# Mutating a minibinder against a Bacillus zinc/iron-chelating domain protein

The target is a zinc/iron-chelating domain-containing protein from the Bacillus cereus group.

Target sequence: MKYRNNIDWLIQSIENEMRFEYGDLFEPTRNDECPCGSGVKYKKCHMNSNVTWRKVDNNFYDGKSLYENIRLKKELLDTLLDIVSHLKENTTISEEKGLDLLDDLSKSLDQVYKQLQKNAPCKKGCIACCFQPINIARIEESRIKNKLTKDIKKNINKNHQETKKRNKISIPQINKDSSRMRYAEPCPMLDIDNKKCAVYDNRPFSCRTYFVANSPELCNMYDGKVTIYKNQVYQDLVAMVLALIDETVFGYFELTTLQESFYRKKTFFTKLKNLL

Starting binder sequence: MKAIIEFEKNGRKRTLERDLDNPEERSKAFFLIRALAFSEANLAFYYIFGDEDVDPYGYDFRLRVRWE

Folding the sequences together gives this model.
Amino acid sequence: MKYRNNIDWLIQSIENEMRFEYGDLFEPTRNDECPCGSGVKYKKCHMNSNVTWRKVDNNFYDGKSLYENIRLKKELLDTLLDIVSHLKENTTISEEKGLDLLDDLSKSLDQVYKQLQKNAPCKKGCIACCFQPINIARIEESRIKNKLTKDIKKNINKNHQETKKRNKISIPQINKDSSRMRYAEPCPMLDIDNKKCAVYDNRPFSCRTYFVANSPELCNMYDGKVTIYKNQVYQDLVAMVLALIDETVFGYFELTTLQESFYRKKTFFTKLKNLL
Amino acid sequence: MKAIIEFEKNGRKRTLERDLDNPEERSKAFFLIRALAFSEANLAFYYIFGDEDVDPYGYDFRLRVRWE
């Protein structure tokens, strides 16, 4: 096992990003709309908050620009560095400790993405992205495994039946520009009647970091062409730290879909018990 | 230092090795891990392996990553 060599590279990558100096910072005027996306004038929002801004997209949803809060970015990088430094000194950790680190990472990531998402068309009660594959790591499964109600278990079975049906169809003419709304059954964690995620505060990173720049109606079309916000720095470093948590707890990083994860594990253990 | 990336989809297994000491291979390994984590996994699988026999948007995949 070569965690030490990999960890040192990851530490260096985080430190390089922390030391990176941006050339083109955005300097709002007093009467500009605050870059945070609140819709309020800068003088009444963040002017006295000692925050530096960087424009990261100038053609975002509804003709707006998207801005990065550099302080929140550096706070996320500090959190990543703290986690990786701990894992450097502790090459095996308990599942409980892994969950604590995942929670720390999630809180810091939410601070960054909550600010970025203020200008997105994604609003409270939107469920369109629950109708797509949802990638989940093992430690993220562990965080939600005790929330499987009777209704959620029924939904898991419905999702598996949709997977079986889809696997029997010869390769379809699928619009490769869209993966949204391809399934009749949503994520098993969606309370469809109330339009609410049963595990919202414990959502996997694939949900926490997902938002679109397009008009909302495109998200509901079977072949709608959605434009996703992507940030290479956050997504690369966060994904590697998530993979390292998984590997340190379980011995390897594993990624599956939420839709199949809990069906597969339930069926495996049930079959194993029946054979013993 | 290497990344050993193992894919399983619809009963098929694929293995990929990336030298993390090589900048180009490291960049490809990070792109792949990022694509998998952020709902582009099936497209990355399709473009990397060119496997037209499987649904690139299906639920039934597994990825494992080991660092050596």

Every structure here is a computational prediction, and every outcome is calculated from the modelled interface rather than measured.

## Candidate 1: F30S/E40K

The starting binder is our first reference. Its F30, in helix 1, rests against the target's M240, while loop residue E40 forms a salt bridge with the target's K230.

With F30S/E40K, computed binding goes down. The pose is too uncertain to read, but losing a hydrophobic contact and placing a positive charge near K230 could each contribute.

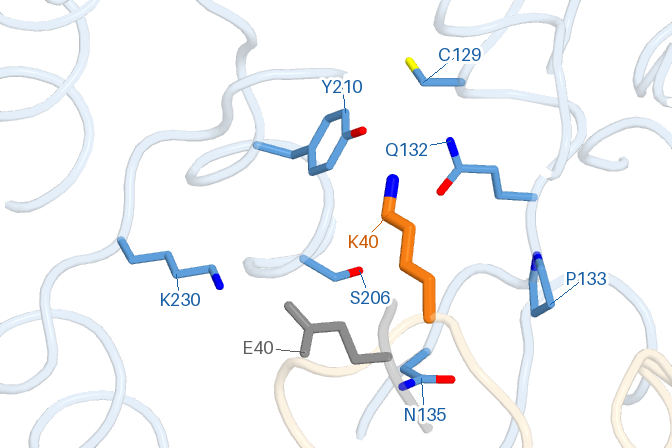
E40K near the target's K230, S206 and Y210, with the old side chain gray, the new one orange and target residues blue. Only one of the repeated predictions is pictured each time, with dashes for its possible hydrogen bonds; a bond that most other predictions lack is treated as absent in the text.

## Candidate 2: R62K

R62, on binder strand 3, lies against the target's E254 and T256 and forms a salt bridge with E254.

R62K is predicted to bind much more weakly, and no reliable pose emerges. Lysine keeps the charge, so arginine's longer reach or its broad hydrogen-bonding group may be what matters.

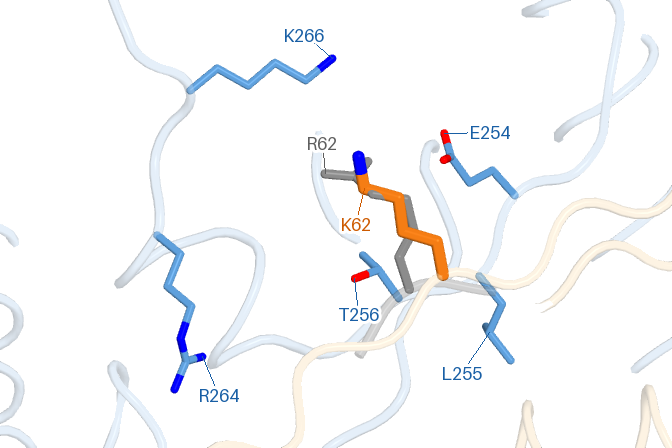
R62K with the target's E254, T256 and R264.

## Candidate 3: Y57W

The binder's loop residue Y57 touches the target's I174 and R182 and makes a backbone hydrogen bond to Y183.

Y57W leaves computed binding about level and is not kept. Tryptophan finds other target partners, contacting Q132, P133 and Y222 and hydrogen bonding to the Y222 backbone. One set of contacts seems to be traded for a comparable one.

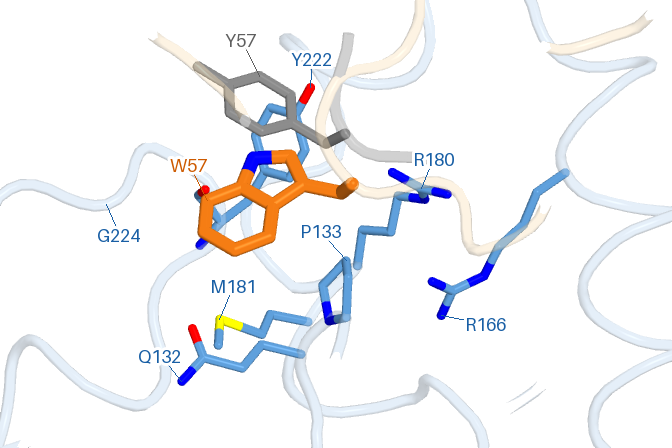
Y57W with the target's Q132, P133 and Y222.

## Candidate 4: F30I/N42D

F30I replaces the ring that meets the target's M240 with a branched aliphatic side chain. N42D changes a helix 2 residue that has no lasting target contact.

This candidate is predicted to bind much more tightly and becomes the reference. I30 touches the target's W9, D236 and M240, while D42 still has no steady partner. The binder's I33 and F61 also gain contacts with the target's A239 and L255, respectively. Isoleucine plausibly seats helix 1 better, although neither mutation is tested alone.

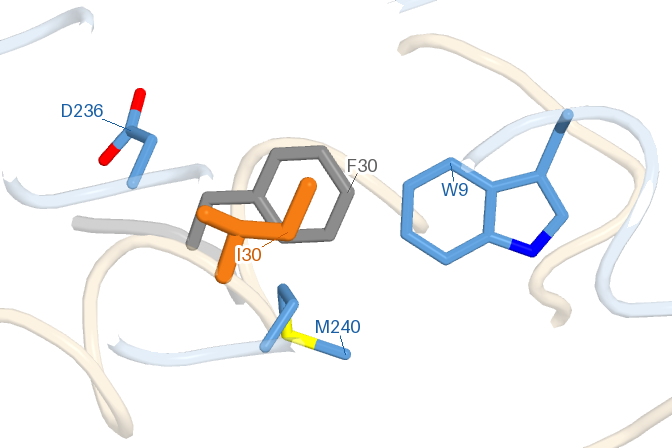
F30I with the target's W9, D236 and M240.

## Candidate 5: S39N

S39, in the loop after binder helix 1, leans on the target's Y210.

The calculation favors S39N, which joins the reference. Asparagine keeps that contact, reaches the target's S206 and hydrogen bonds to its backbone. The longer amide side chain probably spans a gap that serine cannot.

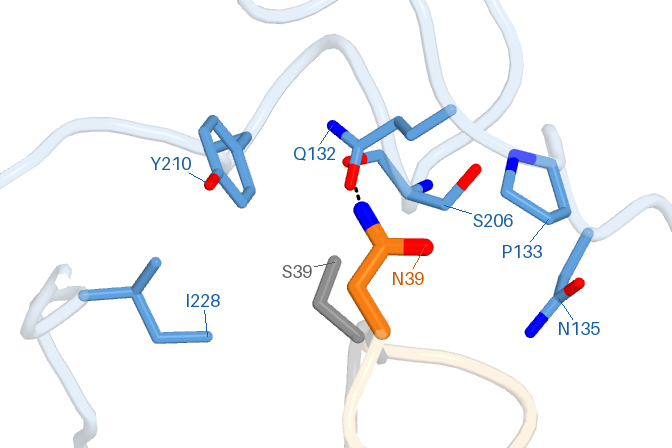
S39N with the target's S206, Y210 and N135.

## Candidate 6: F38L/D60A

F38, on binder helix 1, nestles among the target's F205, T209, Q235, V238 and A239. Loop residue D60 only grazes the target's T163, N167 and E260.

Computed binding drops sharply with F38L/D60A, and the binder cannot be placed with confidence. Leucine may underfill the space the ring occupied, but losing the aspartate could matter too.

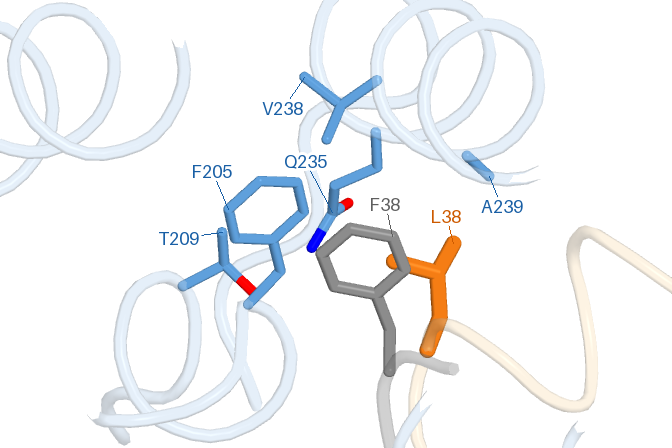
F38L with the target's F205, T209, Q235, V238 and A239.

## Candidate 7: Y59E/W67F

The binder's loop residue Y59 contacts the target's P133, T163 and Q259, with a backbone hydrogen bond to T257. W67, on strand 3, touches the target's E247.

Y59E/W67F makes little difference to predicted binding, so the reference stands. E59 retains the backbone bond and forms a salt bridge with the target's R166, while F67 meets the target's M240, A243, L244 and E247. These gains may offset the lost tyrosine packing.

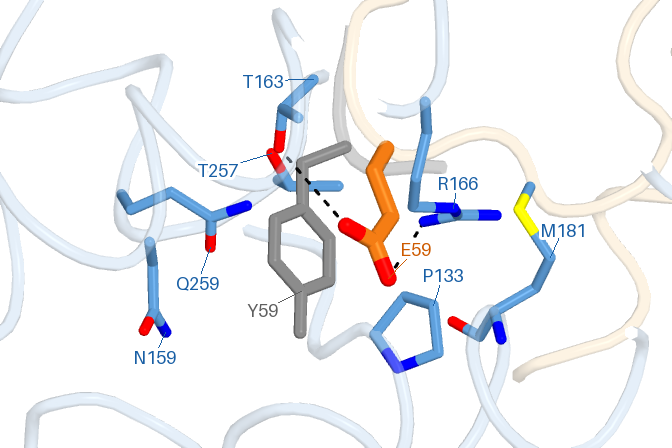
Y59E with the target's R166, P133 and T257.

## Candidate 8: N39E

The binder's N39 touches the target's S206 and Y210 and hydrogen bonds to the S206 backbone.

N39E is expected to hurt binding and is dropped. Glutamate still touches S206 but loses both the hydrogen bond and Y210. A likely reason is that its carboxylate cannot donate a hydrogen bond as an amide can, and is costly to remove from water.

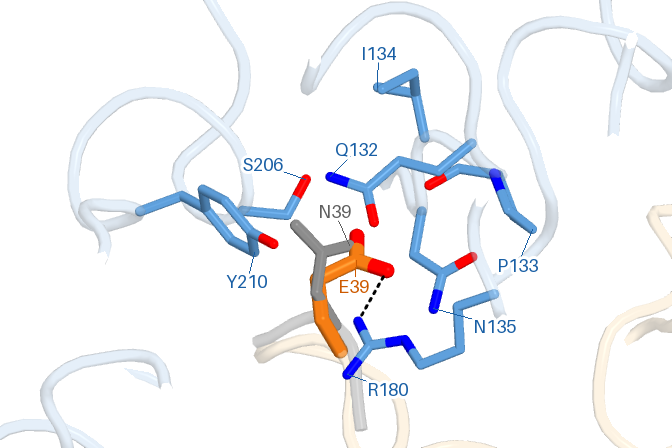
N39E with the target's S206, Y210 and N135.

## Candidate 9: R26L/W67D

R26, in binder helix 1, lies against the target's W9, and the binder's W67 against the target's E247.

R26L/W67D is strongly disfavored by the calculation. With no dependable pose, the cause is open: aspartate might repel E247, and leucine might be a poor substitute for arginine beside the W9 ring.

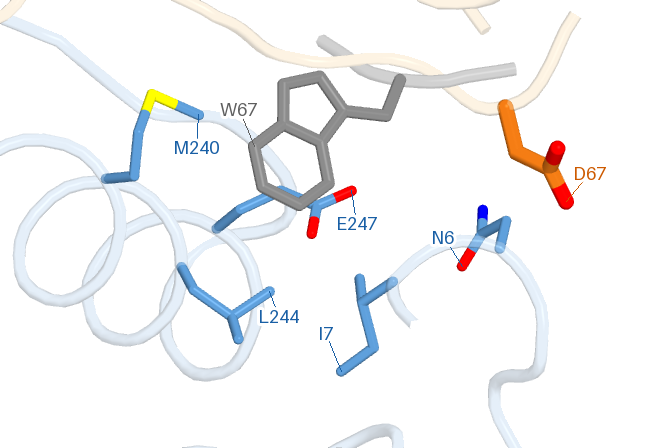
W67D laid onto the reference pose, with the target's M240, L244 and E247.

## Candidate 10: E40W/Y57F

E40W replaces the binder glutamate paired with the target's K230. Y57F removes the hydroxyl from a loop tyrosine that now touches the target's P133.

The pair is predicted to bind far more weakly, and its pose is unresolved. Both candidates that remove E40 lose ground, which suggests that its salt bridge matters, though each carries a second mutation.

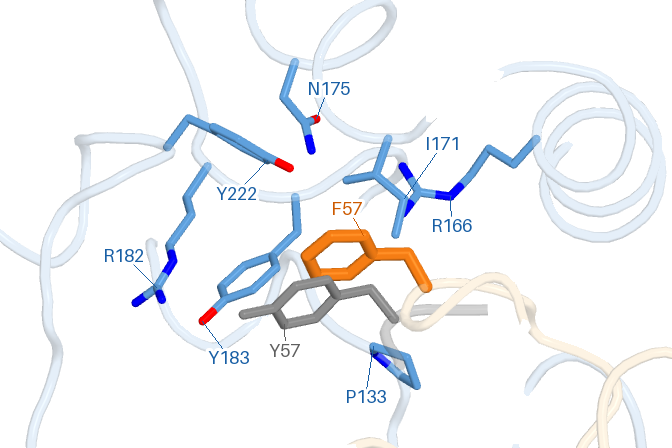
Y57F laid onto the reference pose, with the target's P133, R182 and Y183.

## Candidate 11: R34T/Y57K

R34, on binder helix 1, runs along the target's Q232, Q235 and D236, forming a salt bridge with D236. The binder's Y57 rests on the target's P133.

R34T/Y57K lowers computed binding. T34 keeps Q235 and D236 but loses Q232 and swaps the salt bridge for a hydrogen bond, while K57 finds no steady partner. Short, neutral threonine probably suits this acidic spot less well, but the lost tyrosine may share the cost.

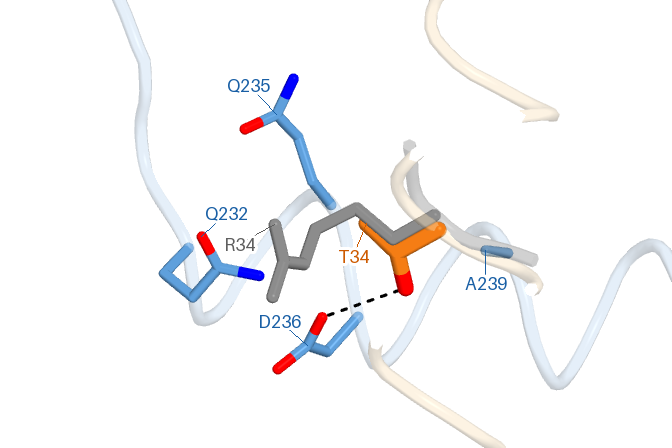
R34T with the target's Q232, Q235, D236 and A239.

## Candidate 12: G58I

G58, in the loop before binder strand 3, just brushes the target's P133.

Predicted binding is essentially unchanged by G58I, so glycine stays. Isoleucine only skims the target's P133 and T257, suggesting that the extra bulk finds little to pack against.

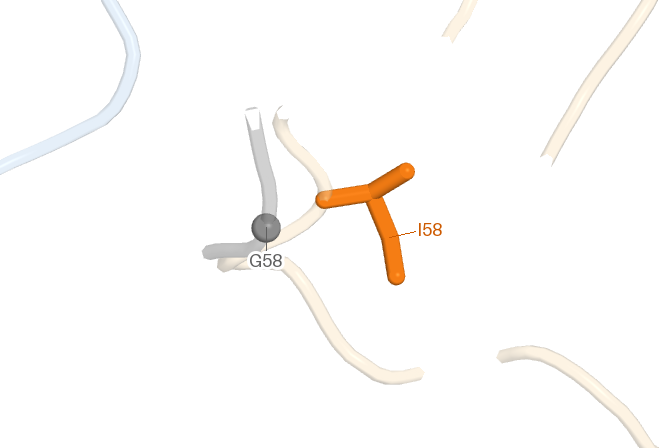
G58I, with no target residue close enough to draw.

## Candidate 13: A41N/V54I

A41, in binder helix 2, makes glancing contact with the target's N135. Loop residue V54 has no consistent target partner.

Computed binding goes up with A41N/V54I, making it the new reference. N41 hydrogen bonds to the target's N135, and I54 lightly touches the target's I171. A few contacts disappear, including the one between binder N39 and target Y210. The new hydrogen bond is a plausible source of the gain, but the two mutations are not separated.

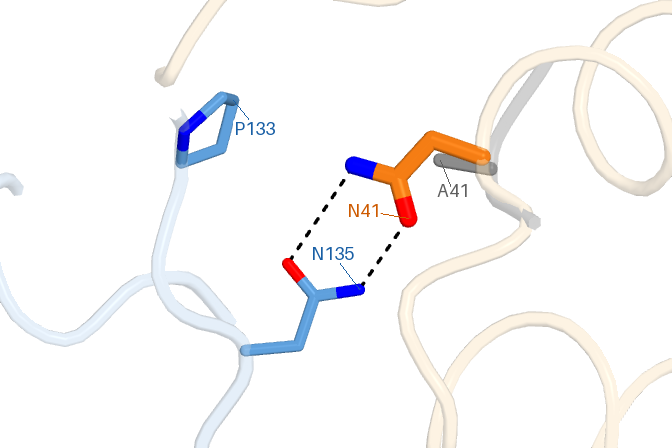
A41N with the target's P133 and N135.

## Candidate 14: Y59E/W67F

This pair returns on the updated reference. Binder Y59 now contacts the target's P133, N159, T163, Y183, T257, Q259 and E260, and binder W67 meets the target's A243, E247 and F253.

The calculation again shows no clear preference, and the reference is retained. This time E59 has no stable contact and F67 keeps only E247. The binder's Y57 picks up the target's Q132 and R180, which may compensate, but the contacts do not fully explain the tolerance.

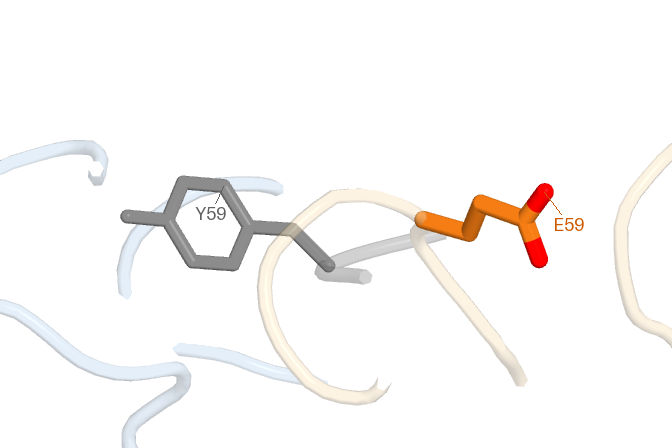
Y59E with the old binder laid onto the new pose and no target residue close enough to draw.

## Candidate 15: E17T/W67F

E17, on binder strand 2, has no regular contact with the target. W67 sits against the target's A243, E247 and F253.

Computed binding holds steady with E17T/W67F, and neither mutation is adopted. T17 also lacks a partner, while F67 touches the target's M240 and E247. The smaller ring appears adequate here.

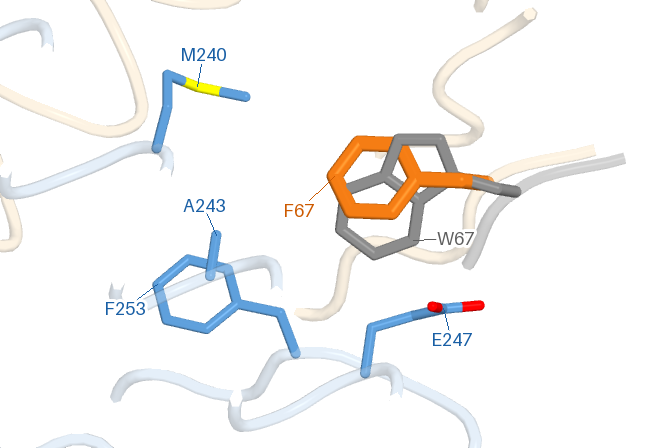
W67F with the target's M240, A243, E247 and F253.

## Candidate 16: N39Q/P56Y

Both mutations enlarge binder loop residues. N39 contacts the target's S206, and P56 is just within reach of the target's P133.

N39Q/P56Y is expected to hurt binding badly, and it yields no trustworthy pose. Glutamine may be too long for the space by S206, or replacing proline with tyrosine may reshape its loop.

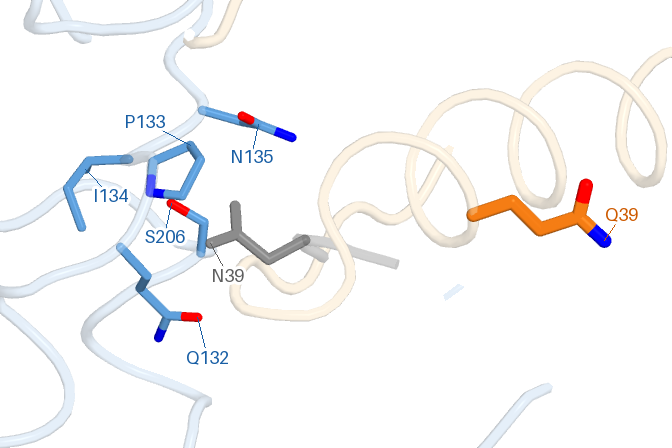
N39Q laid onto the reference pose, with the target's P133, N135 and S206.

## Candidate 17: W67F

Here W67F comes alone, shrinking the binder ring that touches the target's A243, E247 and F253.

It is predicted to bind about as tightly as the reference, which keeps its tryptophan. F67 contacts only E247, so the larger ring's extra contacts seem to add little.

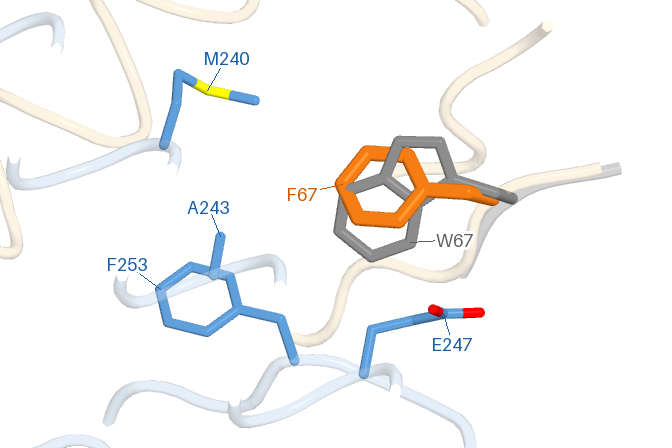
W67F alone, with the target's A243, E247 and F253.

## The final design: F30I/S39N/A41N/N42D/V54I

Candidate 13 is the best overall. Its interface is confidently modelled, and it is predicted to bind much more tightly than the starting binder.

Final binder sequence: MKAIIEFEKNGRKRTLERDLDNPEERSKAIFLIRALAFNENDLAFYYIFGDEDIDPYGYDFRLRVRWE

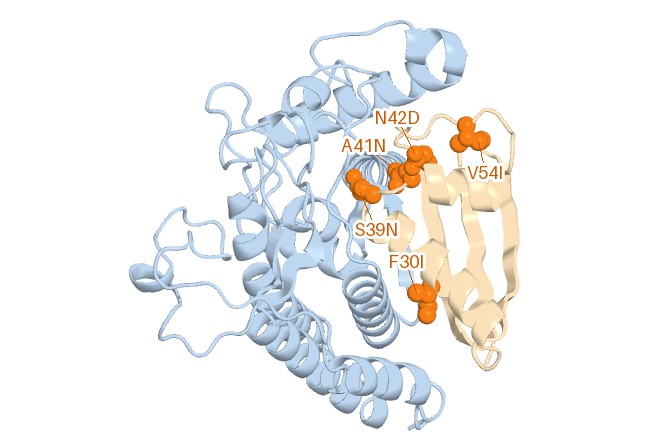
The final complex, with the target pale blue, the binder pale orange and side chains that differ from the start as orange spheres.

## What this target wants from a binder

The predictions favor a binder that holds on with both a helix and a strand. Helix 1 presents hydrophobic I30, I33 and F38 to the target surface around W9, V238, A239 and M240. Nearby, binder R34 and E40 complement the target's D236 and K230. Candidates that shrink F38 or remove either salt bridge are disfavored, though all of them carry paired mutations.

On strand 3, binder L63 and V65 pair their backbones with the target's L255 and F253. Arginine is strongly favored over lysine at binder position 62 in the starting design, although its salt bridge is absent from the final model.

Between these elements, the predictions favor short amides. Asparagine beats serine and glutamate at binder position 39, beside the target's S206. Another at 41, introduced together with I54, reaches the target's N135.

There is more freedom at binder position 57 (tyrosine or tryptophan), 58 (glycine or isoleucine), 59 (tyrosine or, alongside F67, glutamate) and 67 (tryptophan or phenylalanine). The calculations argue against glutamate at 39 and, less certainly, against serine at 30, aspartate at 67 or replacing P56. Even a conservative swap needs checking, since keeping a residue's charge does not guarantee keeping its predicted binding.